# Mutating an antibody against a retrotransposon gag domain protein

Target, a retrotransposon gag domain-containing protein from Austropuccinia psidii MF-1 (possibly a single domain): MDIQNESLSSEKEALKQLPEPSSWPKFSRTGEYDHMELIDYIYGLFIYVPSISDYWITARLNKAFKGHASIWYTKMKQIHGRRNWPWWKSEIIKEDSKGTWI

Starting antibody Fv: VH: QVQLLQSGAELVRPGSSVKISCKASGYLRRSDIIHWVKQRPGQGLEWIGQISASGRLLHYNGNFRDKATLTADKSSSTAYMHLSSLTSEDSAVYFCARVTREYPYMYYWGQGTLVTVSA VL: DIQMTQSPASLSVSVGETVTITCRASENISDYLIWYQQKQGKSPQLLVYAASNLVDGVPSRFSGSGSGTQYSLKINSLQSEDFGSYYCQHYYNLPVTFGAGTKLEIK

Here is the predicted structure of the unmutated complex.
């Protein structure tokens, strides 16, 4: 079946093909790297290797945040658990429109 | 639809370099990926590499790592490929192609740029 | 790297005939396969994506099929405008690679 082995194999394949998650640009509300650039970067990862799974990216999404945005991310993950990229994109846009990022 | 317009043909000498441009007539999104493909006369297609319009995502075919340098300027919606240390093996048509999140494959192609390296 | 083996290298056929071009991947590419048509002196034109999805505006006489490592492009009732070169390409992982091509000549 395509559950455990294919998922693990997909993650190993994606790790070889993508920029190291520790090197991803990090969003923090300040500077030139705004929330739309964050959204565009993550979308870029998905089309950079078309076979990459949503889970591989979203499981490592914490690597794309720092500062107050990282605190917000951690809280959202605790409350809502595992969510796909469309959900995270929507929440990022909502939070930026509020101007809070708490 | 958005067209990709490439710079004109180049006739150059061995050992020199050339820079090919690929301009979208519309707006490139930062997440869009521009691919580059080589085609020698009467031969098939060979992938050179890809770059995001933001310039933040970049991958080369290993065969081109020491030959091609890809850059992007999102303010002008233009991607560039610089080819160095040209030899007759580099004589080819070079295409750019655009991949988007809606179409995660090479849907839009430029018209091609002929590079002729003549001794 | 995933290698794409395309056959035949060339075909001479008459208008109205049915043509099948095949492409074999060295590894499972899970339907991440594209077919292009290329006229002499032009850029490639997308015909099929995801192995079987026909691009809007491509005539219904074209169809893609297959799975895993074996894929085919079929052209029913060949028309004079269908001659040119055909390429498969996987987009499963990097580097993307192309088949060597099939030159289709109208006899």
């Amino acid at each position: 079946m395509d559950i455990q082995n294919e998922s693990l194999s997909s993650e190993k394949e994606a790790l070889k093909q993508l920029p190291e998650p520790s090197s991803w640009p990090k969003f923090s509300r300040t500077g030139e790297y705004d929330h739309m650039e964050l959204i565009d970067y993550i979308y870029g990862l998905f089309i950079y290797v078309p076979s990459i799974s949503d889970y591989w990216i979203t499981a490592r999404l914490n690597k794309a945040f720092k500062g107050h945005a990282s605190i917000w991310y951690t809280k959202m993950k605790q409350i809502h658990g595992r969510r796909n990229w469309p959900w995270w994109k929507s929440e990022i846009i909502k939070e930026d429109s509020k101007g809070t990022w708490i | 639809q958005v067209q990709l317009l490439q710079s004109g043909a180049e006739l150059v000498r061995p050992g020199s370099s050339v820079k090919i441009s690929c301009k979208a007539s519309g707006y490139l999104r930062r997440s869009d990926i521009i691919h580059w493909v080589k085609q020698r006369p009467g031969q098939g297609l060979e992938w050179i590499g890809q770059i995001s319009a933001s310039g933040r995502l970049l991958h080369y075919n290993g065969n081109f790592r020491d030959k091609a340098t890809l850059t992007a300027d999102k303010s002008s919606s233009t991607a560039y490929m610089h080819l160095s240390s040209l030899t007759s093996e580099d004589s080819a048509v070079y295409f750019c192609a655009r991949v988007t999140r809606e179409y995660p494959y090479m849907y839009y192609w430029g018209q091609g740029t002929l590079v002729t390296v003549s001794a | 790297d995933i290698q794409m083996t395309q056959s035949p290298a060339s075909l001479s056929v008459s208008v109205g005939e049915t043509v099948t071009i095949t492409c074999r991947a060295s590894e499972n590419i899970s339907d991440y396969l594209i077919w292009y048509q290329q006229k002499q002196g032009k850029s490639p034109q997308l015909l099929v994506y995801a192995a079987s999805n026909l691009v809007d505006g491509v005539p219904s006489r074209f169809s893609g099929s297959g799975s895993g490592t074996q894929y085919s492009l079929k052209i029913n009732s060949l028309q004079s405008e269908d001659f040119g070169s055909y390429y498969c390409q996987h987009y499963y992982n990097l580097p993307v690679t192309f088949g060597a091509g099939t030159k289709l000549e109208i006899k």

The site centers on a target helix running through Glu37, Asp40, Tyr41, Tyr43, Gly44, Leu45, Ile47 and Tyr48, and the following loop of Val49, Pro50 and Ser51. The antibody's heavy chain (HC) lies along the helix. Its light chain (LC) covers the loop and reaches target Glu13 and Gln17. Numbering is sequential along each chain.

All structures and binding effects here come from computation, and none has been tested by experiment. Each design is made from, and compared with, the best sequence so far, called the parent sequence.

## The heavy chain around target Tyr48

Problem: What happens on changing HC leucine 58 to aspartate?

Solution: The design ranks worse. HC Leu58, in CDR-H2, hydrogen bonds to target Tyr48 through its backbone. Aspartate could in principle do the same, but the variant has no reliable modeled placement, so the cause is unclear.

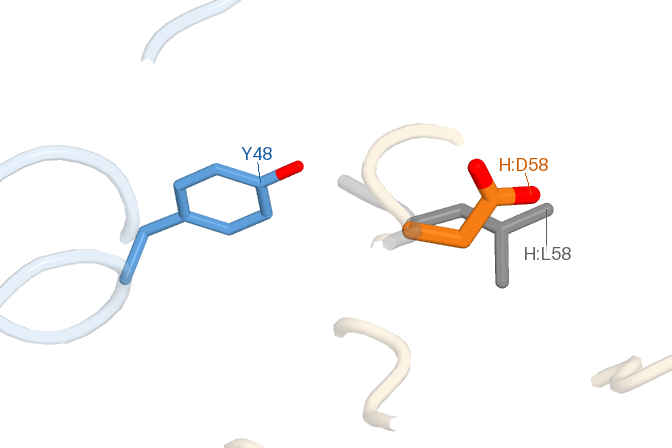
HC leucine 58 to aspartate, overlaid on the parent pose near target Tyr48, with the old side chain gray, the new one orange and the target blue. Each close-up shows one of several predicted models, with close polar atoms joined by dashes; the description keeps to bonds found in a majority of the models.

Problem: How does a design fare with HC isoleucine 33 to threonine and HC leucine 57 to valine?

Solution: Computed binding goes down. HC Ile33 in CDR-H1 touches target Ile47, while HC Leu57 in CDR-H2 nestles among target Pro19, Tyr41, Gly44, Leu45 and Tyr48. Smaller side chains may cover this largely nonpolar surface less well, although the new contacts are uncertain.

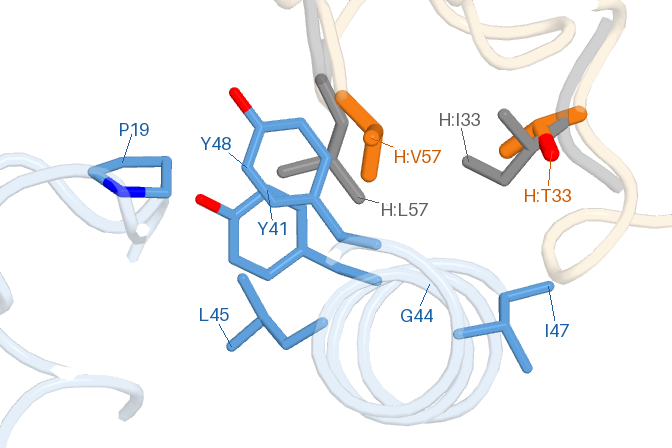
HC isoleucine 33 to threonine and leucine 57 to valine, overlaid on the parent pose near target Tyr41, Leu45, Ile47 and Tyr48.

Problem: What about HC glutamine 50 to isoleucine with HC leucine 57 to tyrosine?

Solution: This pair is expected to hurt. HC Gln50 rests against target Tyr48 and hydrogen bonds to its backbone, which an isoleucine side chain cannot do. Tyrosine may also crowd the space HC Leu57 fills. With no dependable pose, both explanations stay tentative.

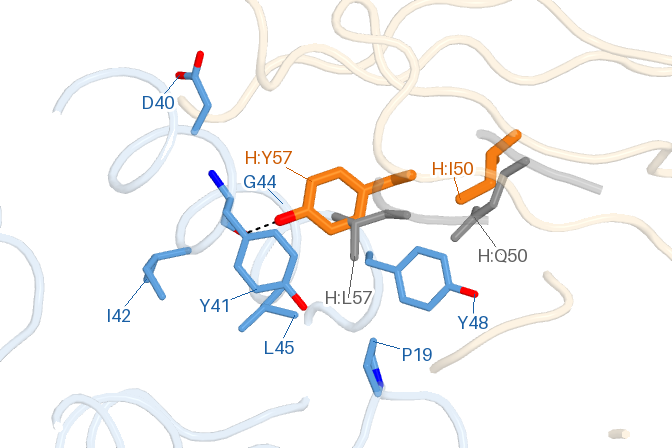
HC glutamine 50 to isoleucine and leucine 57 to tyrosine, near target Pro19, Tyr41, Gly44, Leu45 and Tyr48.

Problem: Where does HC histidine 59 to valine rank?

Solution: It ranks lower. HC His59 both touches target Tyr48 and hydrogen bonds to it. Valine is shorter and nonpolar, which may explain the result, but its contacts cannot be assigned with confidence.

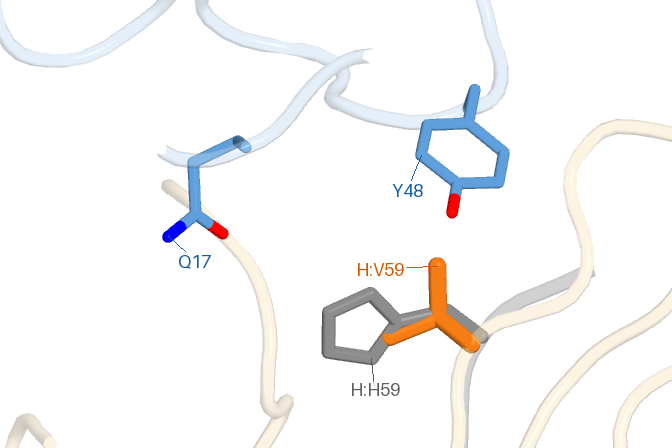
HC histidine 59 to valine, overlaid on the parent pose beside target Gln17 and Tyr48.

## CDR-L3 and the end of the target helix

Problem: What is the effect of LC valine 96 to leucine?

Solution: The ranking is essentially unchanged, and the starting antibody remains the parent sequence. Neither side chain makes lasting contact with the target, so a little more hydrocarbon seems to add nothing.

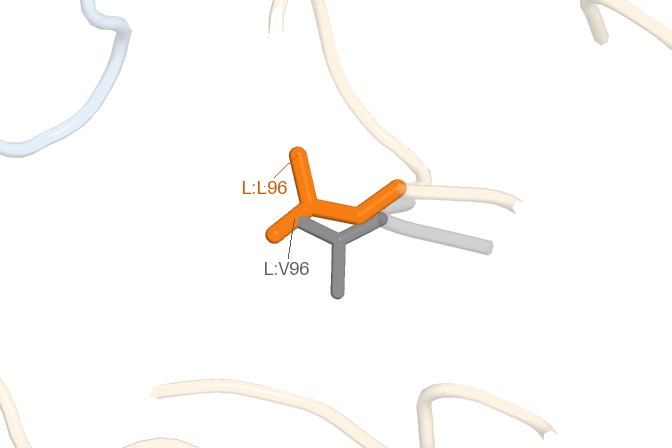
LC valine 96 to leucine, with no target residue close enough to draw.

Problem: What follows from LC leucine 94 to asparagine with LC valine 96 to arginine?

Solution: The predicted gain is large, and this design becomes the parent sequence. LC Asn94 keeps the backbone hydrogen bond to target Gln17, and trades leucine's packing against target Tyr48 and Val49 for a hydrogen bond to the Tyr48 backbone. LC Arg96 reaches the target where valine does not, bonding to the backbone of Ile47 and Tyr48 and lying against Pro50.

Nearby, LC Tyr32 gains a hydrogen bond to the target Pro50 backbone, and LC Tyr92 pairs backbone to backbone with target Ser51, while HC His59 loses its bond to target Tyr48. A helix's last turn typically exposes carbonyl oxygens, which plausibly suits the new hydrogen bond donors. This design alone cannot divide the credit between the mutations.

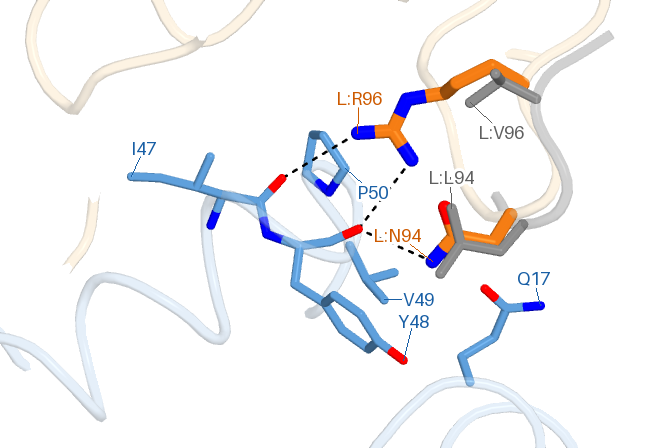
LC leucine 94 to asparagine and valine 96 to arginine, with target Gln17, Ile47, Tyr48, Val49 and Pro50.

Problem: How does LC tyrosine 91 to phenylalanine compare?

Solution: It ranks far worse. Either ring sits against target Pro50, but neighboring LC Tyr92 loses its backbone pairing with target Ser51. The hydroxyl, which shows no bond to the target, may help hold the antibody loop in shape.

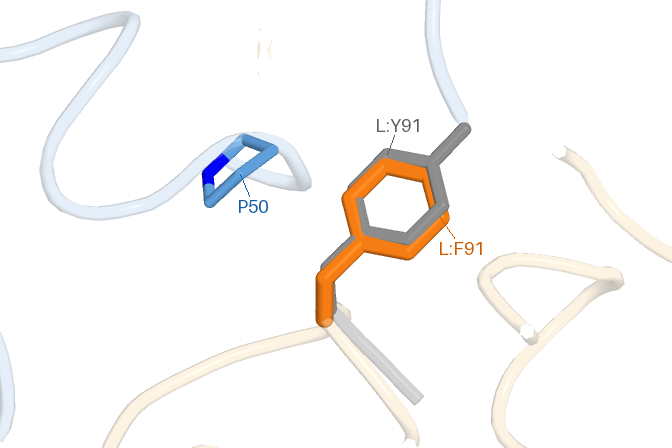
LC tyrosine 91 to phenylalanine, beside target Pro50.

Problem: What do HC glutamine 50 to phenylalanine and LC tyrosine 91 to isoleucine do together?

Solution: Computed binding drops sharply. HC Phe50 still touches target Tyr48 but gives up the bond to its backbone, and LC Ile91 only grazes target Pro50. HC His59 regains its bond to target Tyr48, yet HC Ile33 loses contact with that residue and HC Leu57 with target Pro19 and Leu45. Either mutation could be behind this loosening.

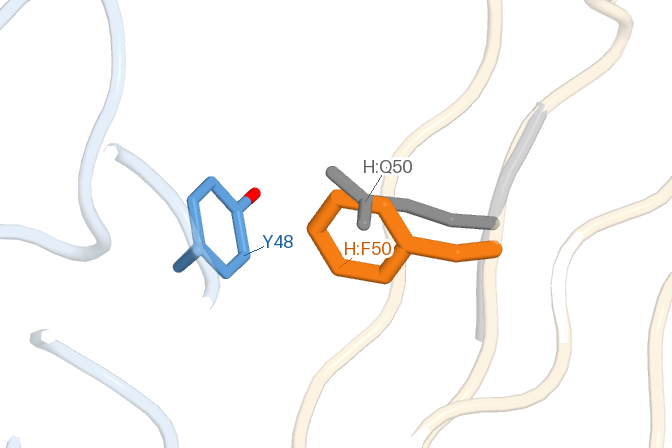
HC glutamine 50 to phenylalanine, beside target Tyr48.

## Along the target helix and its adjoining loop

Problem: What comes of HC serine 31 to isoleucine plus HC valine 99 to phenylalanine?

Solution: The result is a large predicted loss. HC Ser31 lies against target Asp40, and HC Val99 in CDR-H3 against target Ile47. Both replacements add nonpolar bulk that may not fit, though the modeled complex is too uncertain to show this.

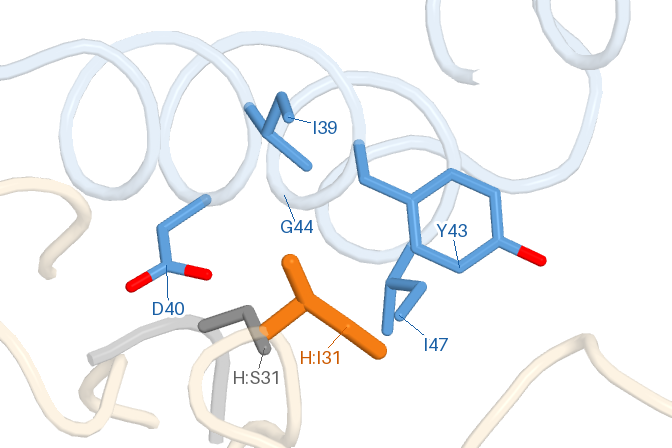
HC serine 31 to isoleucine, near target Asp40, Tyr43, Gly44 and Ile47.

Problem: How does the ranking respond to LC tyrosine 92 to leucine?

Solution: The design ranks lower. LC Leu92 retains tyrosine's backbone hydrogen bonds and packing with target Ser51, so the contacts do not explain the difference.

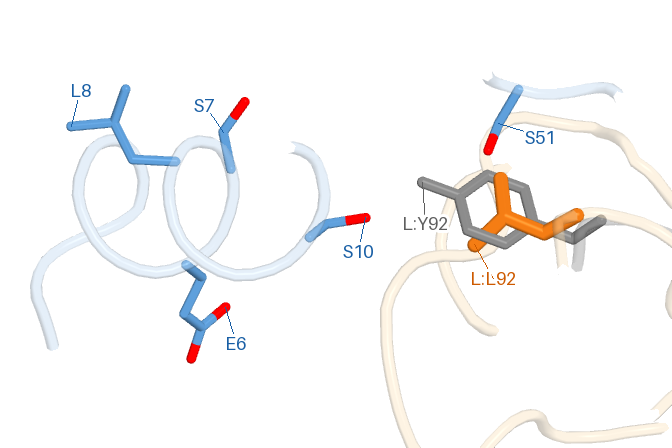
LC tyrosine 92 to leucine, near target Glu6, Ser7, Leu8, Ser10 and Ser51.

Problem: What happens with HC serine 31 to arginine and HC histidine 59 to isoleucine?

Solution: Together they are expected to hurt considerably. In the parent sequence, these positions touch target Asp40 and Tyr48, respectively. Arginine might seem a natural partner for aspartate, but no trustworthy pose emerges to support a salt bridge, and neither mutation can be blamed alone.

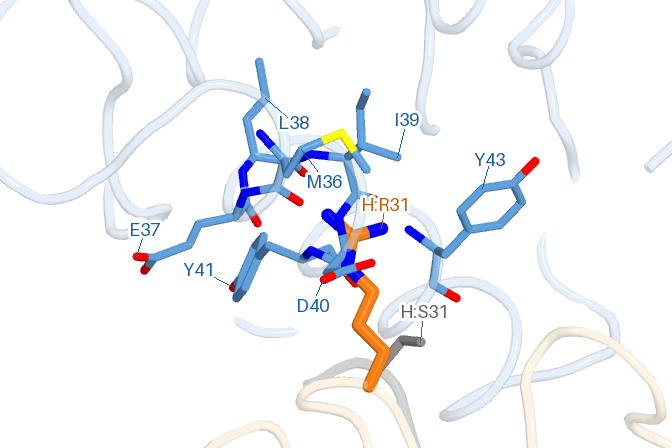
HC serine 31 to arginine, overlaid on the parent pose near target Glu37, Asp40 and Tyr43.

Problem: Where does HC valine 99 to alanine with LC tyrosine 91 to phenylalanine rank?

Solution: It ranks far lower. The original residues touch target Ile47 and Pro50, respectively, and the new contacts are unresolved. Since LC Phe91 alone brings a large predicted loss, this design says little about alanine.

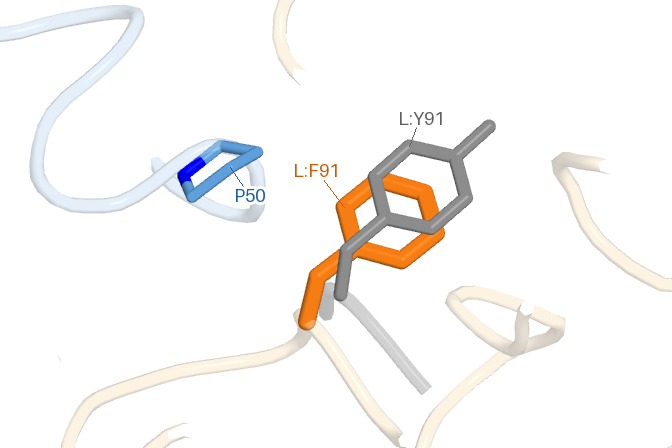
LC tyrosine 91 to phenylalanine in this design, with target Pro50.

Problem: What is the effect of HC arginine 30 to tyrosine with LC tyrosine 91 to arginine?

Solution: Computed binding falls. HC Tyr30 stays against target Glu37 and Asp40, but a hydrogen bond replaces the salt bridge to Glu37. LC Arg91 still touches target Pro50, while HC Arg56 loses contact with target Tyr33. Removing a positive charge from beside the acidic patch may contribute, as may replacing the LC ring.

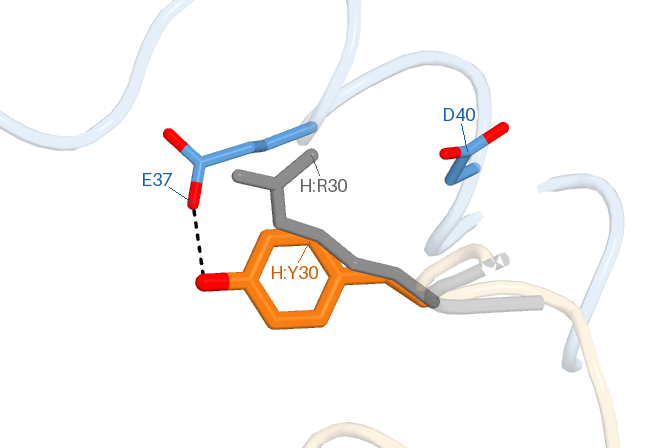
HC arginine 30 to tyrosine, beside target Glu37 and Asp40.

Problem: How does a design fare with LC tyrosine 92 to leucine and LC arginine 96 to leucine?

Solution: It ranks much worse. The leucine side chain cannot reproduce the bonds from LC Arg96 to the target Ile47 and Tyr48 backbone, and the antibody no longer settles into a clear pose. LC Leu92 alone keeps its contacts with target Ser51 and costs less, which suggests that arginine matters.

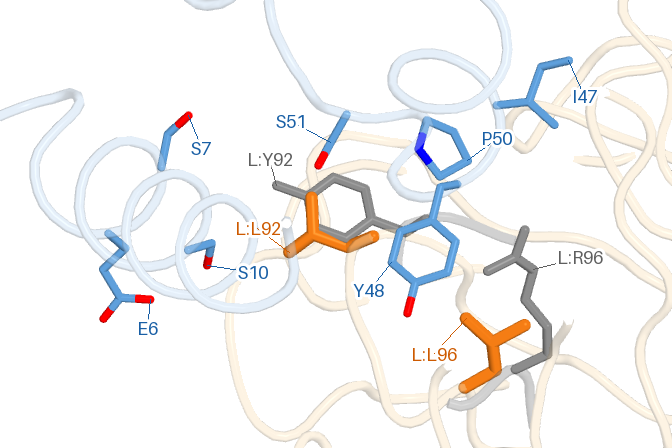
LC tyrosine 92 to leucine and arginine 96 to leucine, near target Ile47, Tyr48, Pro50 and Ser51.

Problem: What does LC asparagine 94 to histidine do?

Solution: It brings a large predicted loss. LC His94 preserves the hydrogen bonds to target Gln17 and Tyr48 and adds packing against both. However, LC Arg96 loses its bond to target Ile47 and its contact with Pro50, and LC Tyr92 loses its backbone pairing with target Ser51. The larger ring appears to gain contacts at its neighbors' expense.

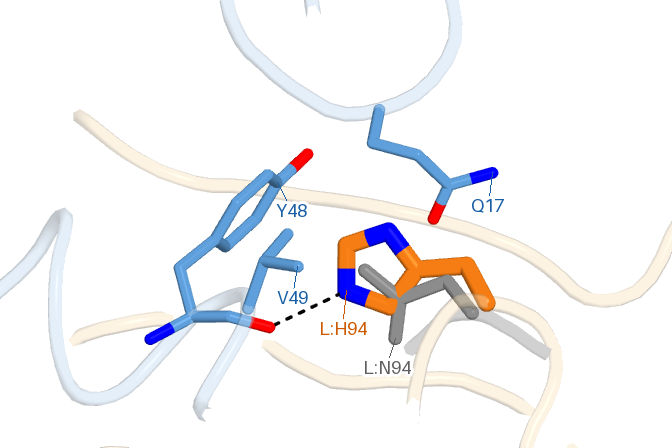
LC asparagine 94 to histidine, with target Gln17, Tyr48 and Val49.

Problem: How does HC isoleucine 33 to phenylalanine compare?

Solution: Computed binding goes up, and the mutation is carried forward. HC Phe33 keeps isoleucine's contacts with target Ile47 and Tyr48 and extends to Gly44. Lacking a side chain, glycine leaves a hollow on a helix that the ring plausibly fills. Meanwhile, HC Val99 loses contact with target Ile47, and the HC Arg30 salt bridge shifts from target Glu37 to Asp40.

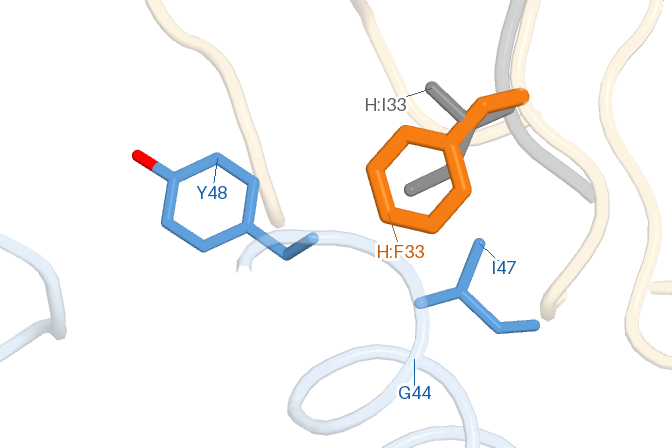
HC isoleucine 33 to phenylalanine, with target Gly44, Ile47 and Tyr48.

## The whole interface

The best design carries HC Phe33, LC Asn94 and LC Arg96. It ranks far better than the start, and its interface is modeled with confidence.

Its sequence: VH: QVQLLQSGAELVRPGSSVKISCKASGYLRRSDFIHWVKQRPGQGLEWIGQISASGRLLHYNGNFRDKATLTADKSSSTAYMHLSSLTSEDSAVYFCARVTREYPYMYYWGQGTLVTVSA VL: DIQMTQSPASLSVSVGETVTITCRASENISDYLIWYQQKQGKSPQLLVYAASNLVDGVPSRFSGSGSGTQYSLKINSLQSEDFGSYYCQHYYNNPRTFGAGTKLEIK

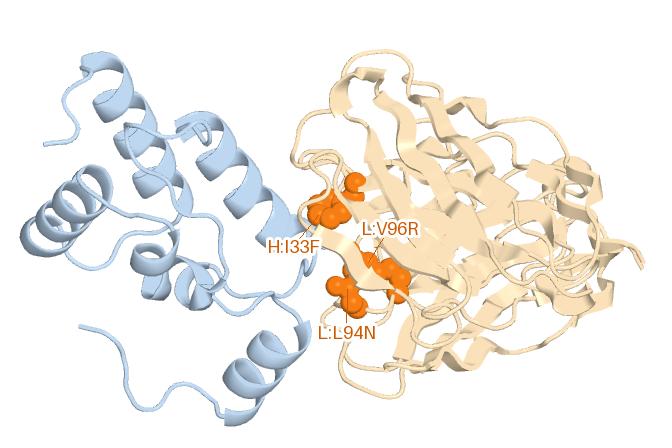
The final complex, with the target pale blue, the antibody pale orange and side chains that differ from the start as orange spheres.

The predictions favor hydrogen bond donors at the end of the target helix: LC Asn94 for the target Tyr48 backbone, together with the long LC Arg96, which also reaches the target Ile47 backbone. Along the helix face they favor nonpolar cover, with aromatic HC Phe33 over target Gly44 and HC Leu57 among target Pro19, Tyr41 and Leu45.

They also favor keeping polar HC Gln50 and HC His59 around target Tyr48, positive HC Arg30 by target Glu37 and Asp40, and LC Tyr91 and LC Tyr92 at target Pro50 and Ser51. The evidence for HC positions 30, 50 and 57 is weaker, because they change only alongside other mutations.

The predictions argue against aspartate at HC 58, histidine at LC 94, leucine in place of LC Arg96, and removing the hydroxyl of LC Tyr91. In CDR-L3 especially, a mutation can keep its own contacts and still rank far worse, so the favored side chains are those that also leave their neighbors' hydrogen bonds intact.